Biochemist: What surface does this minibinder cover on its target, an Arabidopsis ARM repeat superfamily protein?

Target: MRGPIETVIRSGAVHRLIQFLLDESFPKLQSVIDANLIPTLVKLAQNAEFDMKKESVCAISNATLLGSHDQIKYMVEQSCIKPLCDILFCPDVKTILKCLDGMENTLKVGEAEKNAGDDVSWYTRLIEAEGLDKILNLQRHENIEIYDKALKILQTYWLEEDDEDIQQPPS

Starting binder: SRRVAEYFYPYLEEGEPPPSVEEIAAAFPTLDEALDAFDHLVDVLLDEDPSPQSERAAKVLIRRVQEVLEALQ

The two are predicted to dock like this:
């Protein structure tokens, strides 16, 4: 928490990196990975004050939405999923929607790359462990886009045997 | 800064082997100086159209400056 995070926060380069990933992440994402900058973003997403945390999470989610399968695997290995899941309780609708988009693409990649014979991809298991309760709670959200996206994700990847819990938003 | 840009120019543009962590730490011995080095190198990495040589060198140098920054904490 201390040390590298405090140092990087003081650098103008952090803000440029975040804006770069929000606007142009696809062409240069591998360079960011090769320079070992993804762990820095993950630490900011976990530990920075809320405005920086929010921007870092959105940058990571945009990278997972637009990244190649190998790039997404690398980012998951750098623990990017937990901060994406943890921010789902925030009040900002745009941040929640952005994170759900990145998670949905990660889940799609997991299904495409799972081994023959596997019932559930390990990406699905990881998001289950870190965020299923949070995604389930989003079905109580007042915003209809969030509700619909959360429901779609749940129906697609967590085949519920009791549809009443998914189909009846809590009052 | 211009001084930071001059320091890294041989490694980024002329193909000289990148300096070691120890050499970088000596050139940028304070936290503010090492942050300036980090800032410059990330700008080189994110340049819209960097040469392959500059991009390759910047990747290595960013990793080494991160070690310098960690040691200064």
């Amino acid at each position: 928490m201390r040390g590298p995070i405090e140092t990087v926060i003081r650098s103008g380069a952090v803000h440029r990196l975040i804006q770069f990933l929000l606007d142009e992440s696809f062409p240069k994402l591998q360079s960011v990975i090769d320079a070992n900058l993804i762990p820095t973003l993950v630490k900011l997403a976990q530990n920075a004050e809320f405005d920086m945390k929010k921007e870092s999470v959105c940058a990571i989610s945009n990278a997972t939405l637009l990244g190649s399968h190998d790039q997404i695997k690398y980012m998951v290995e750098q623990s990017c999923i937990k901060p994406l899941c943890d921010i789902l309780f925030c009040p900002d609708v745009k941040t929640i929607l952005k994170c759900l988009d990145g998670m949905e693409n990660t889940l799609k990649v997991g299904e495409a790359e799972k081994n023959a014979g596997d019932d559930v991809s390990w990406y699905t298991r990881l998001i289950e462990a870190e965020g299923l309760d949070k995604i389930l709670n989003l079905q109580r959200h007042e915003n209809i886009e969030i509700y619909d996206k959360a429901l779609k994700i749940l129906q697609t990847y967590w085949l519920e045997e009791d549809d009443e819990d998914i189909q009846q938003p809590p009052s | 800064s211009r001084r930071v840009a001059e320091y890294f120019y041989p490694y980024l543009e002329e193909g000289e082997p990148p300096p070691s962590v120890e050499e970088i730490a000596a050139a940028f011995p304070t936290l503010d100086e090492a942050l300036d080095a980090f800032d410059h190198l990330v700008d080189v990495l994110l340049d819209e159209d960097p040469s392959p040589q500059s991009e390759r060198a910047a990747k290595v140098l960013i990793r080494r400056v991160q070690e310098v920054l960690e040691a200064l904490q």

Structural biologist: Its third and fourth helices cover a mostly helical patch, where the target's nonpolar A13, L17, F20 and L37 lie among charged R10, R16, K28 and D34. All structures and outcomes here are computed, with no experimental confirmation.

Biochemist: Should the binder mutations L35F/K59R count as a gain of binding?

Structural biologist: No, a large loss is predicted. Originally L35 rests against target T7, and K59 forms a salt bridge with target D34. This candidate cannot be placed reliably, so neither mutation can be singled out.

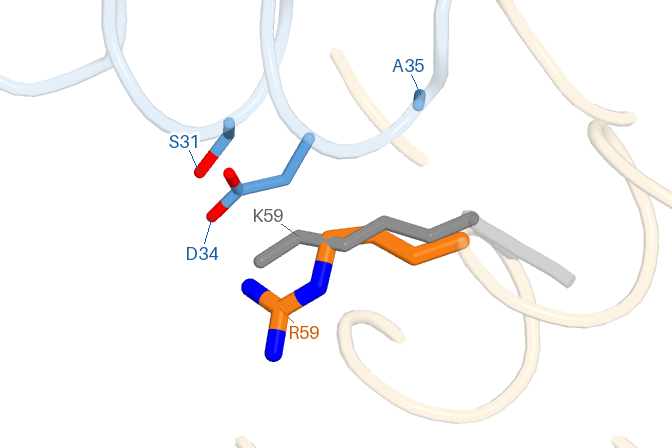
K59R near target S31, D34 and A35, with the old side chain gray, the new orange and target residues blue. The close-ups each come from a single predicted structure, whose polar contacts are dashed; only those that persist from model to model count as bonds in the text.

Biochemist: What affinity change is expected for L35N/E70L?

Structural biologist: None to speak of. N35 trades target T7 for contact with R10 and a hydrogen bond to V8's backbone, while position 70 hardly engages either way. The starting sequence remains the working design.

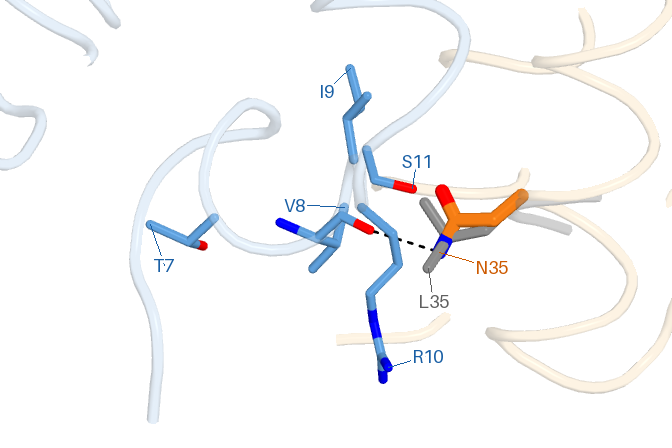
L35N beside target T7, V8 and R10.

Biochemist: Would L35F/D39G be worth keeping?

Structural biologist: No, predicted binding declines. F35 reaches target T7 and V8, but glycine gives up D39's hydrogen bond to the target's A13 backbone and salt bridge with R16, plausibly the greater cost.

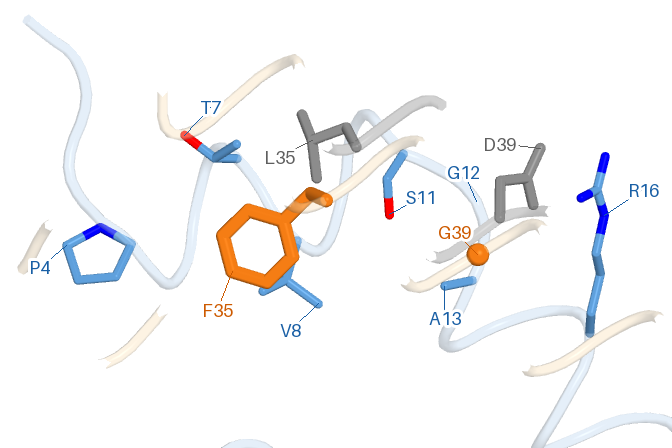
L35F/D39G with target T7, V8, A13 and R16.

Biochemist: Is L45Y/Q73V a gain-of-binding candidate?

Structural biologist: No, modelled binding falls sharply. L45 ordinarily meets target K28 and S31, and Q73 hydrogen-bonds to target T7. Valine's side chain cannot make that bond, but without a trustworthy pose the cause stays open.

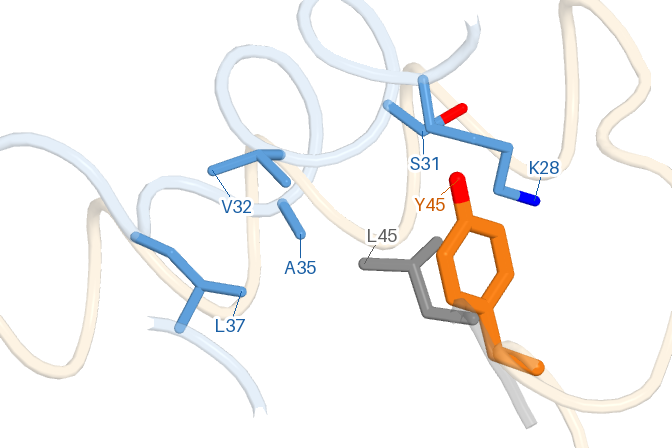
L45Y overlaid on the working design's pose, near target K28, S31 and V32.

Biochemist: How should K59V change affinity?

Structural biologist: An increase is predicted. Valine surrenders the salt bridge with target D34, yet still touches S31 and D34 and adds A35. A compact nonpolar group apparently suits this spot better than flexible lysine. This becomes the working design.

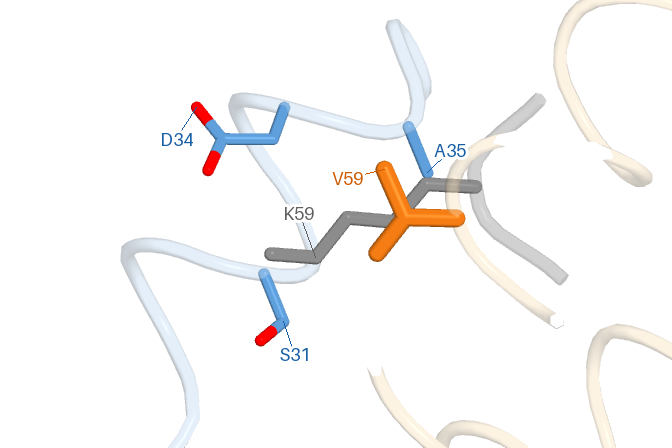
K59V against target S31, D34 and A35.

Biochemist: If D36E/R56Q were adopted, would it be worth keeping?

Structural biologist: Yes, computed binding improves, and both carry forward. Neither helical position holds a steady target contact before or after, so contacts don't explain the gain.

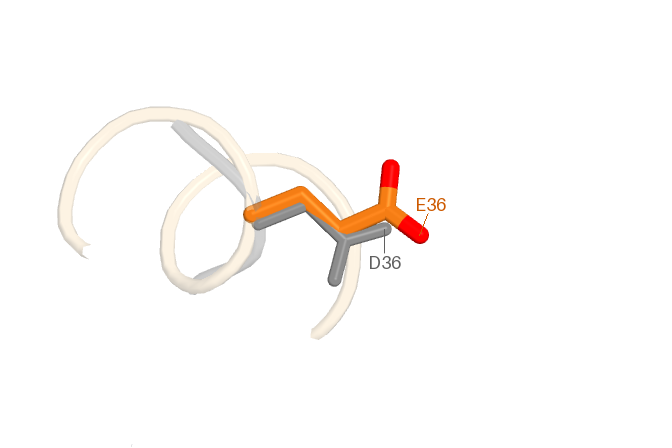
D36E, with no target residue close enough to draw.

Biochemist: Does L35K/L46H/E70P gain binding?

Structural biologist: No, it loses heavily in the prediction, with no dependable pose. In the working design, L35 meets target T7, L46 lies against target R16 and F20, and E70 pairs with target R2. Polar replacements for the leucines could spoil packing, and proline could disrupt helix 4.

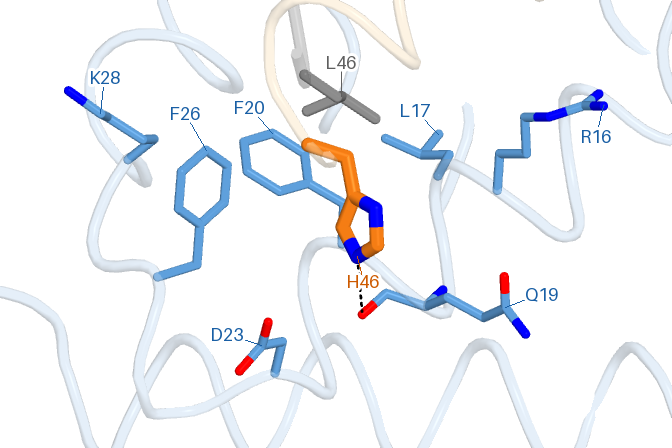
L46H among target R16, L17, F20 and K28.

Biochemist: What is the expected affinity change for D39S/Q56A?

Structural biologist: A large decrease. D39 hydrogen-bonds to the target backbone at G12 and A13, whereas the shorter serine only grazes S11 and A13. Position 56 makes no steady contact, which suggests, without proving, that D39S is responsible.

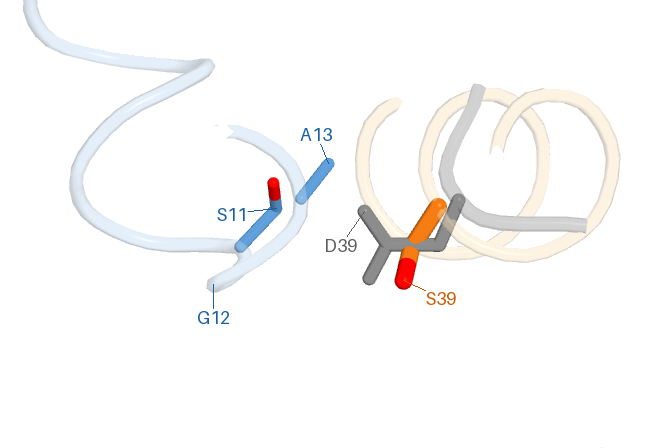
D39S near target S11, G12 and A13.

Biochemist: Is L31F/D43E/Q66E worth adopting?

Structural biologist: No, predicted binding declines steeply. Residue 31 shifts from target T7 to P4, E43 loses the salt bridge to target R16 despite keeping its charge, and E66 lacks the amide that bonded to target N36's backbone. Any of these could contribute.

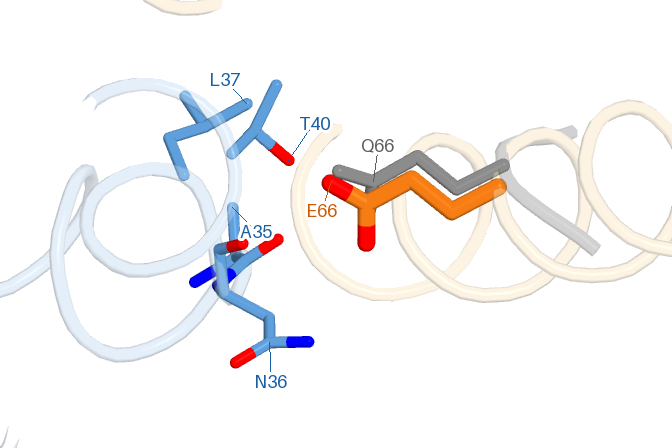
Q66E beside target A35, N36, L37 and T40.

Biochemist: Should D32E be considered a gain-of-binding mutation?

Structural biologist: No, it is predicted to lose binding. D32's salt bridge with target R10 disappears, as does binder L31's contact with target T7. The longer acid seems a poorer fit for that pairing.

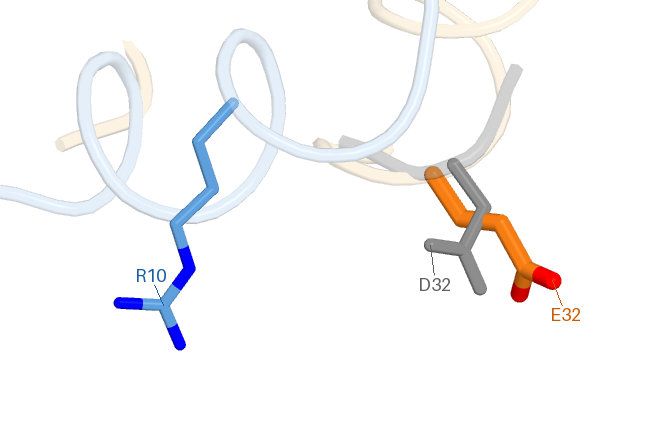
D32E with target R10.

Biochemist: What should F38L/D39S do to affinity?

Structural biologist: A large decrease is expected. F38 sits against target A13 and L37, next to D39's backbone bonds. Shrinking both may undermine helix 3's grip, though the candidate's placement is too uncertain to tell.

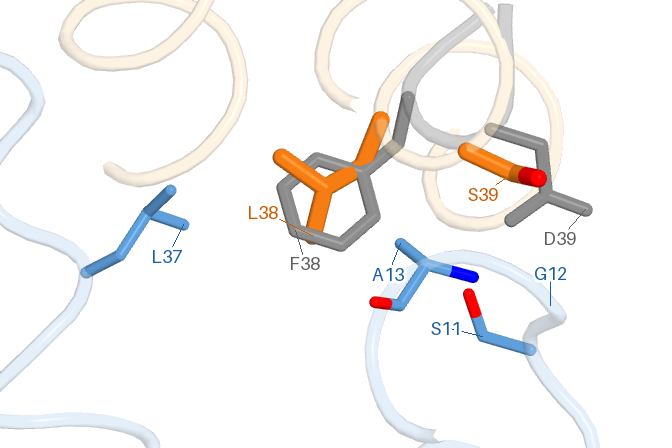
F38L/D39S near target S11, G12, A13 and L37.

Biochemist: Would D39N be worth keeping?

Structural biologist: No, modelled binding declines. Asparagine retains the bond to target A13's backbone and adds one to S11, but loses G12. The two side chains are similar in size, so aspartate's charge or its pair of acceptor oxygens probably matters.

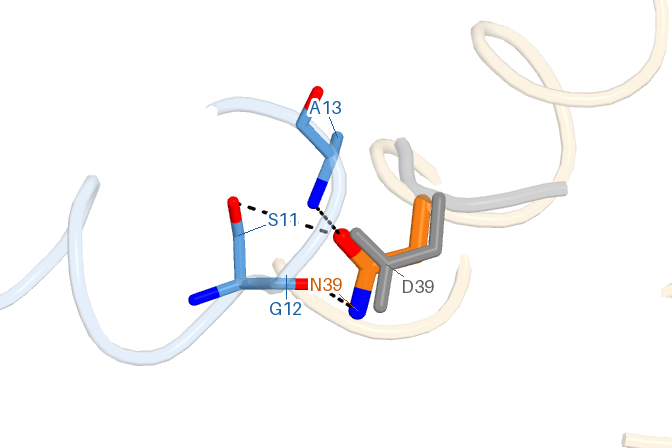
D39N beside target S11, G12 and A13.

Biochemist: Does D32E/P50V count as a gain of binding?

Structural biologist: Yes, a gain is predicted, making this the working design. E32 again lets go of target R10, and V50, in a binder loop, only brushes target K28, where proline rested. Since D32E alone fares worse, P50V appears responsible. Contacts don't show why; perhaps the loop benefits from greater freedom.

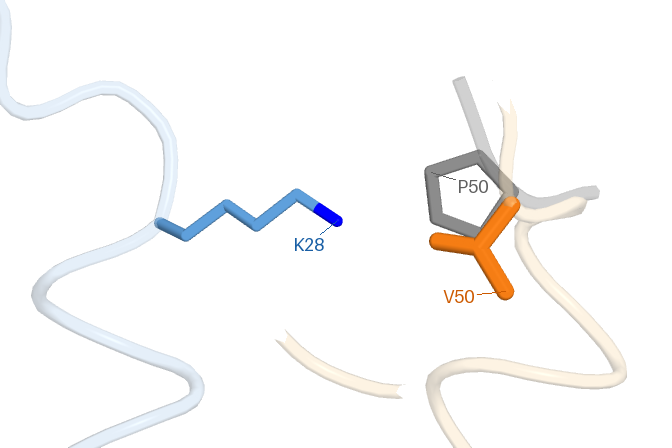
P50V next to target K28.

Biochemist: What affinity change is expected from Y9R/S54T?

Structural biologist: Essentially none, so the working design stands. Neither position, in helices 1 and 4 respectively, steadily touches the target, although binder L45 picks up target V32.

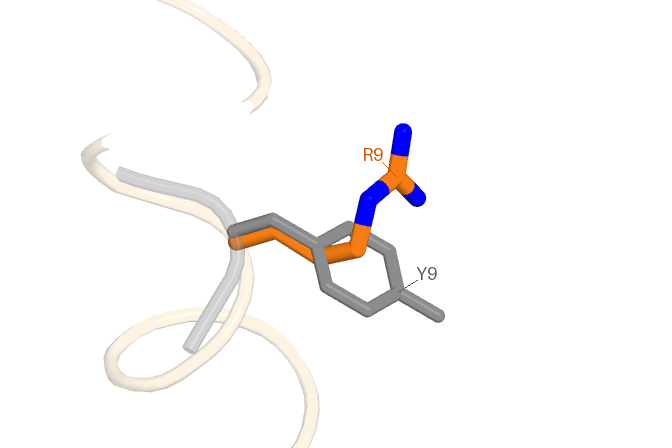
Y9R, with no target residue within drawing range.

Biochemist: Would D43A/D47E be worth adopting?

Structural biologist: No, computed binding weakens. Alanine still touches target R16 but cannot form a salt bridge, the likelier cost. Loop residue 47 bonds to target K28 through its own backbone, which glutamate preserves.

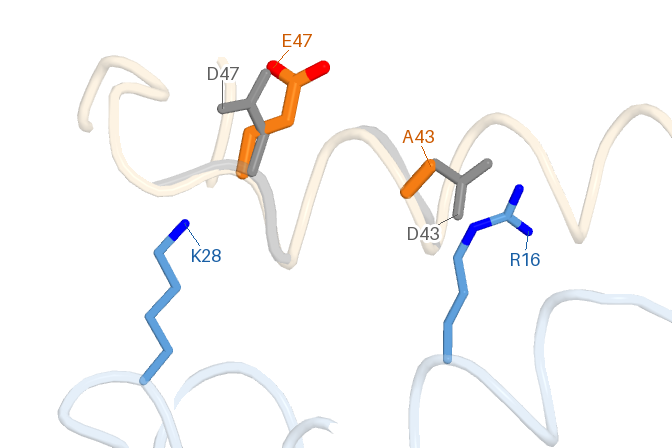
D43A/D47E with target R16 and K28.

Biochemist: Is E55N/Q66F a gain-of-binding candidate?

Structural biologist: No, the predicted loss is large. N55 keeps a hydrogen bond to target S31 and adds K28, but loses its charge and its packing against S31. F66 abandons glutamine's bond to the target backbone, by now at A35, and touches P4. New contacts elsewhere evidently don't compensate.

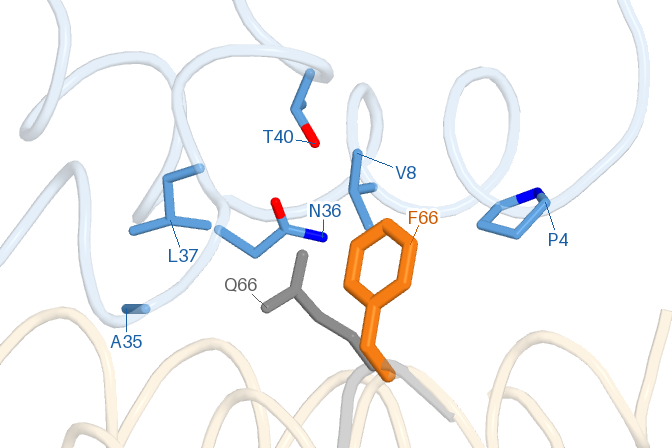
Q66F among target P4, A35, N36 and L37.

Biochemist: How is Y9R/H40Y/S54T expected to change affinity?

Structural biologist: It increases in the prediction, and all three are kept. Y9R/S54T alone is neutral, pointing to H40Y in helix 3, at least in their company. None steadily contacts the target, so the effect may be indirect: binder L35 gains target S11, F38 moves from target A13 to V14, and D43 packs less against target R16.

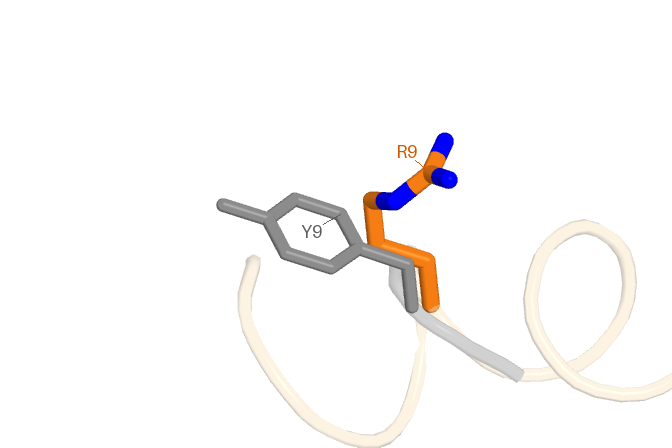
Y9R, with no target residue near enough to show.

Biochemist: Which design is best overall?

Structural biologist: The one carrying Y9R/D32E/D36E/H40Y/P50V/S54T/R56Q/K59V. Its interface is confidently modelled, and its predicted binding is far better than the starting binder's.

Final binder: SRRVAEYFRPYLEEGEPPPSVEEIAAAFPTLEEALEAFDYLVDVLLDEDVSPQTEQAAVVLIRRVQEVLEALQ

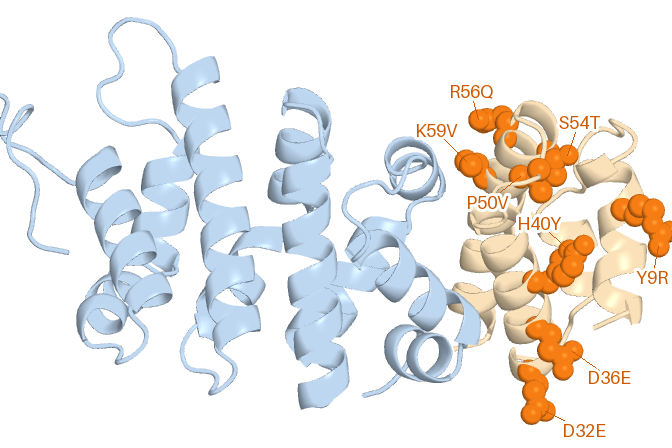
The final complex, with the target pale blue, the binder pale orange and side chains changed from the start as orange spheres.

Biochemist: So what does this target want from a binder?

Structural biologist: The predictions favor a nonpolar face supported by well-placed polar groups. On helix 3, L35 covers target T7 and S11, F38 meets target V14 and L37, V42 meets target A13, L45 meets target S31, and L46 lies against target L17 and F20. On helix 4, valine is preferred to lysine at 59, joining I62 against target A35.

Among polar groups, they favor aspartate at 39 for the target backbone around G12, aspartate at 43 for target R16, glutamate at 55 for target K28 and S31, and glutamine at 66 for the target backbone near N36. Of these, only position 39 is tested alone. They argue against shortening or neutralizing D39 and, less certainly, against shrinking F38, making L46 polar, placing aromatics at 45 or 66, or putting proline in helix 4. They also reward some mutations with little direct contact, such as P50V and H40Y, so positions outside the main interface deserve attention too.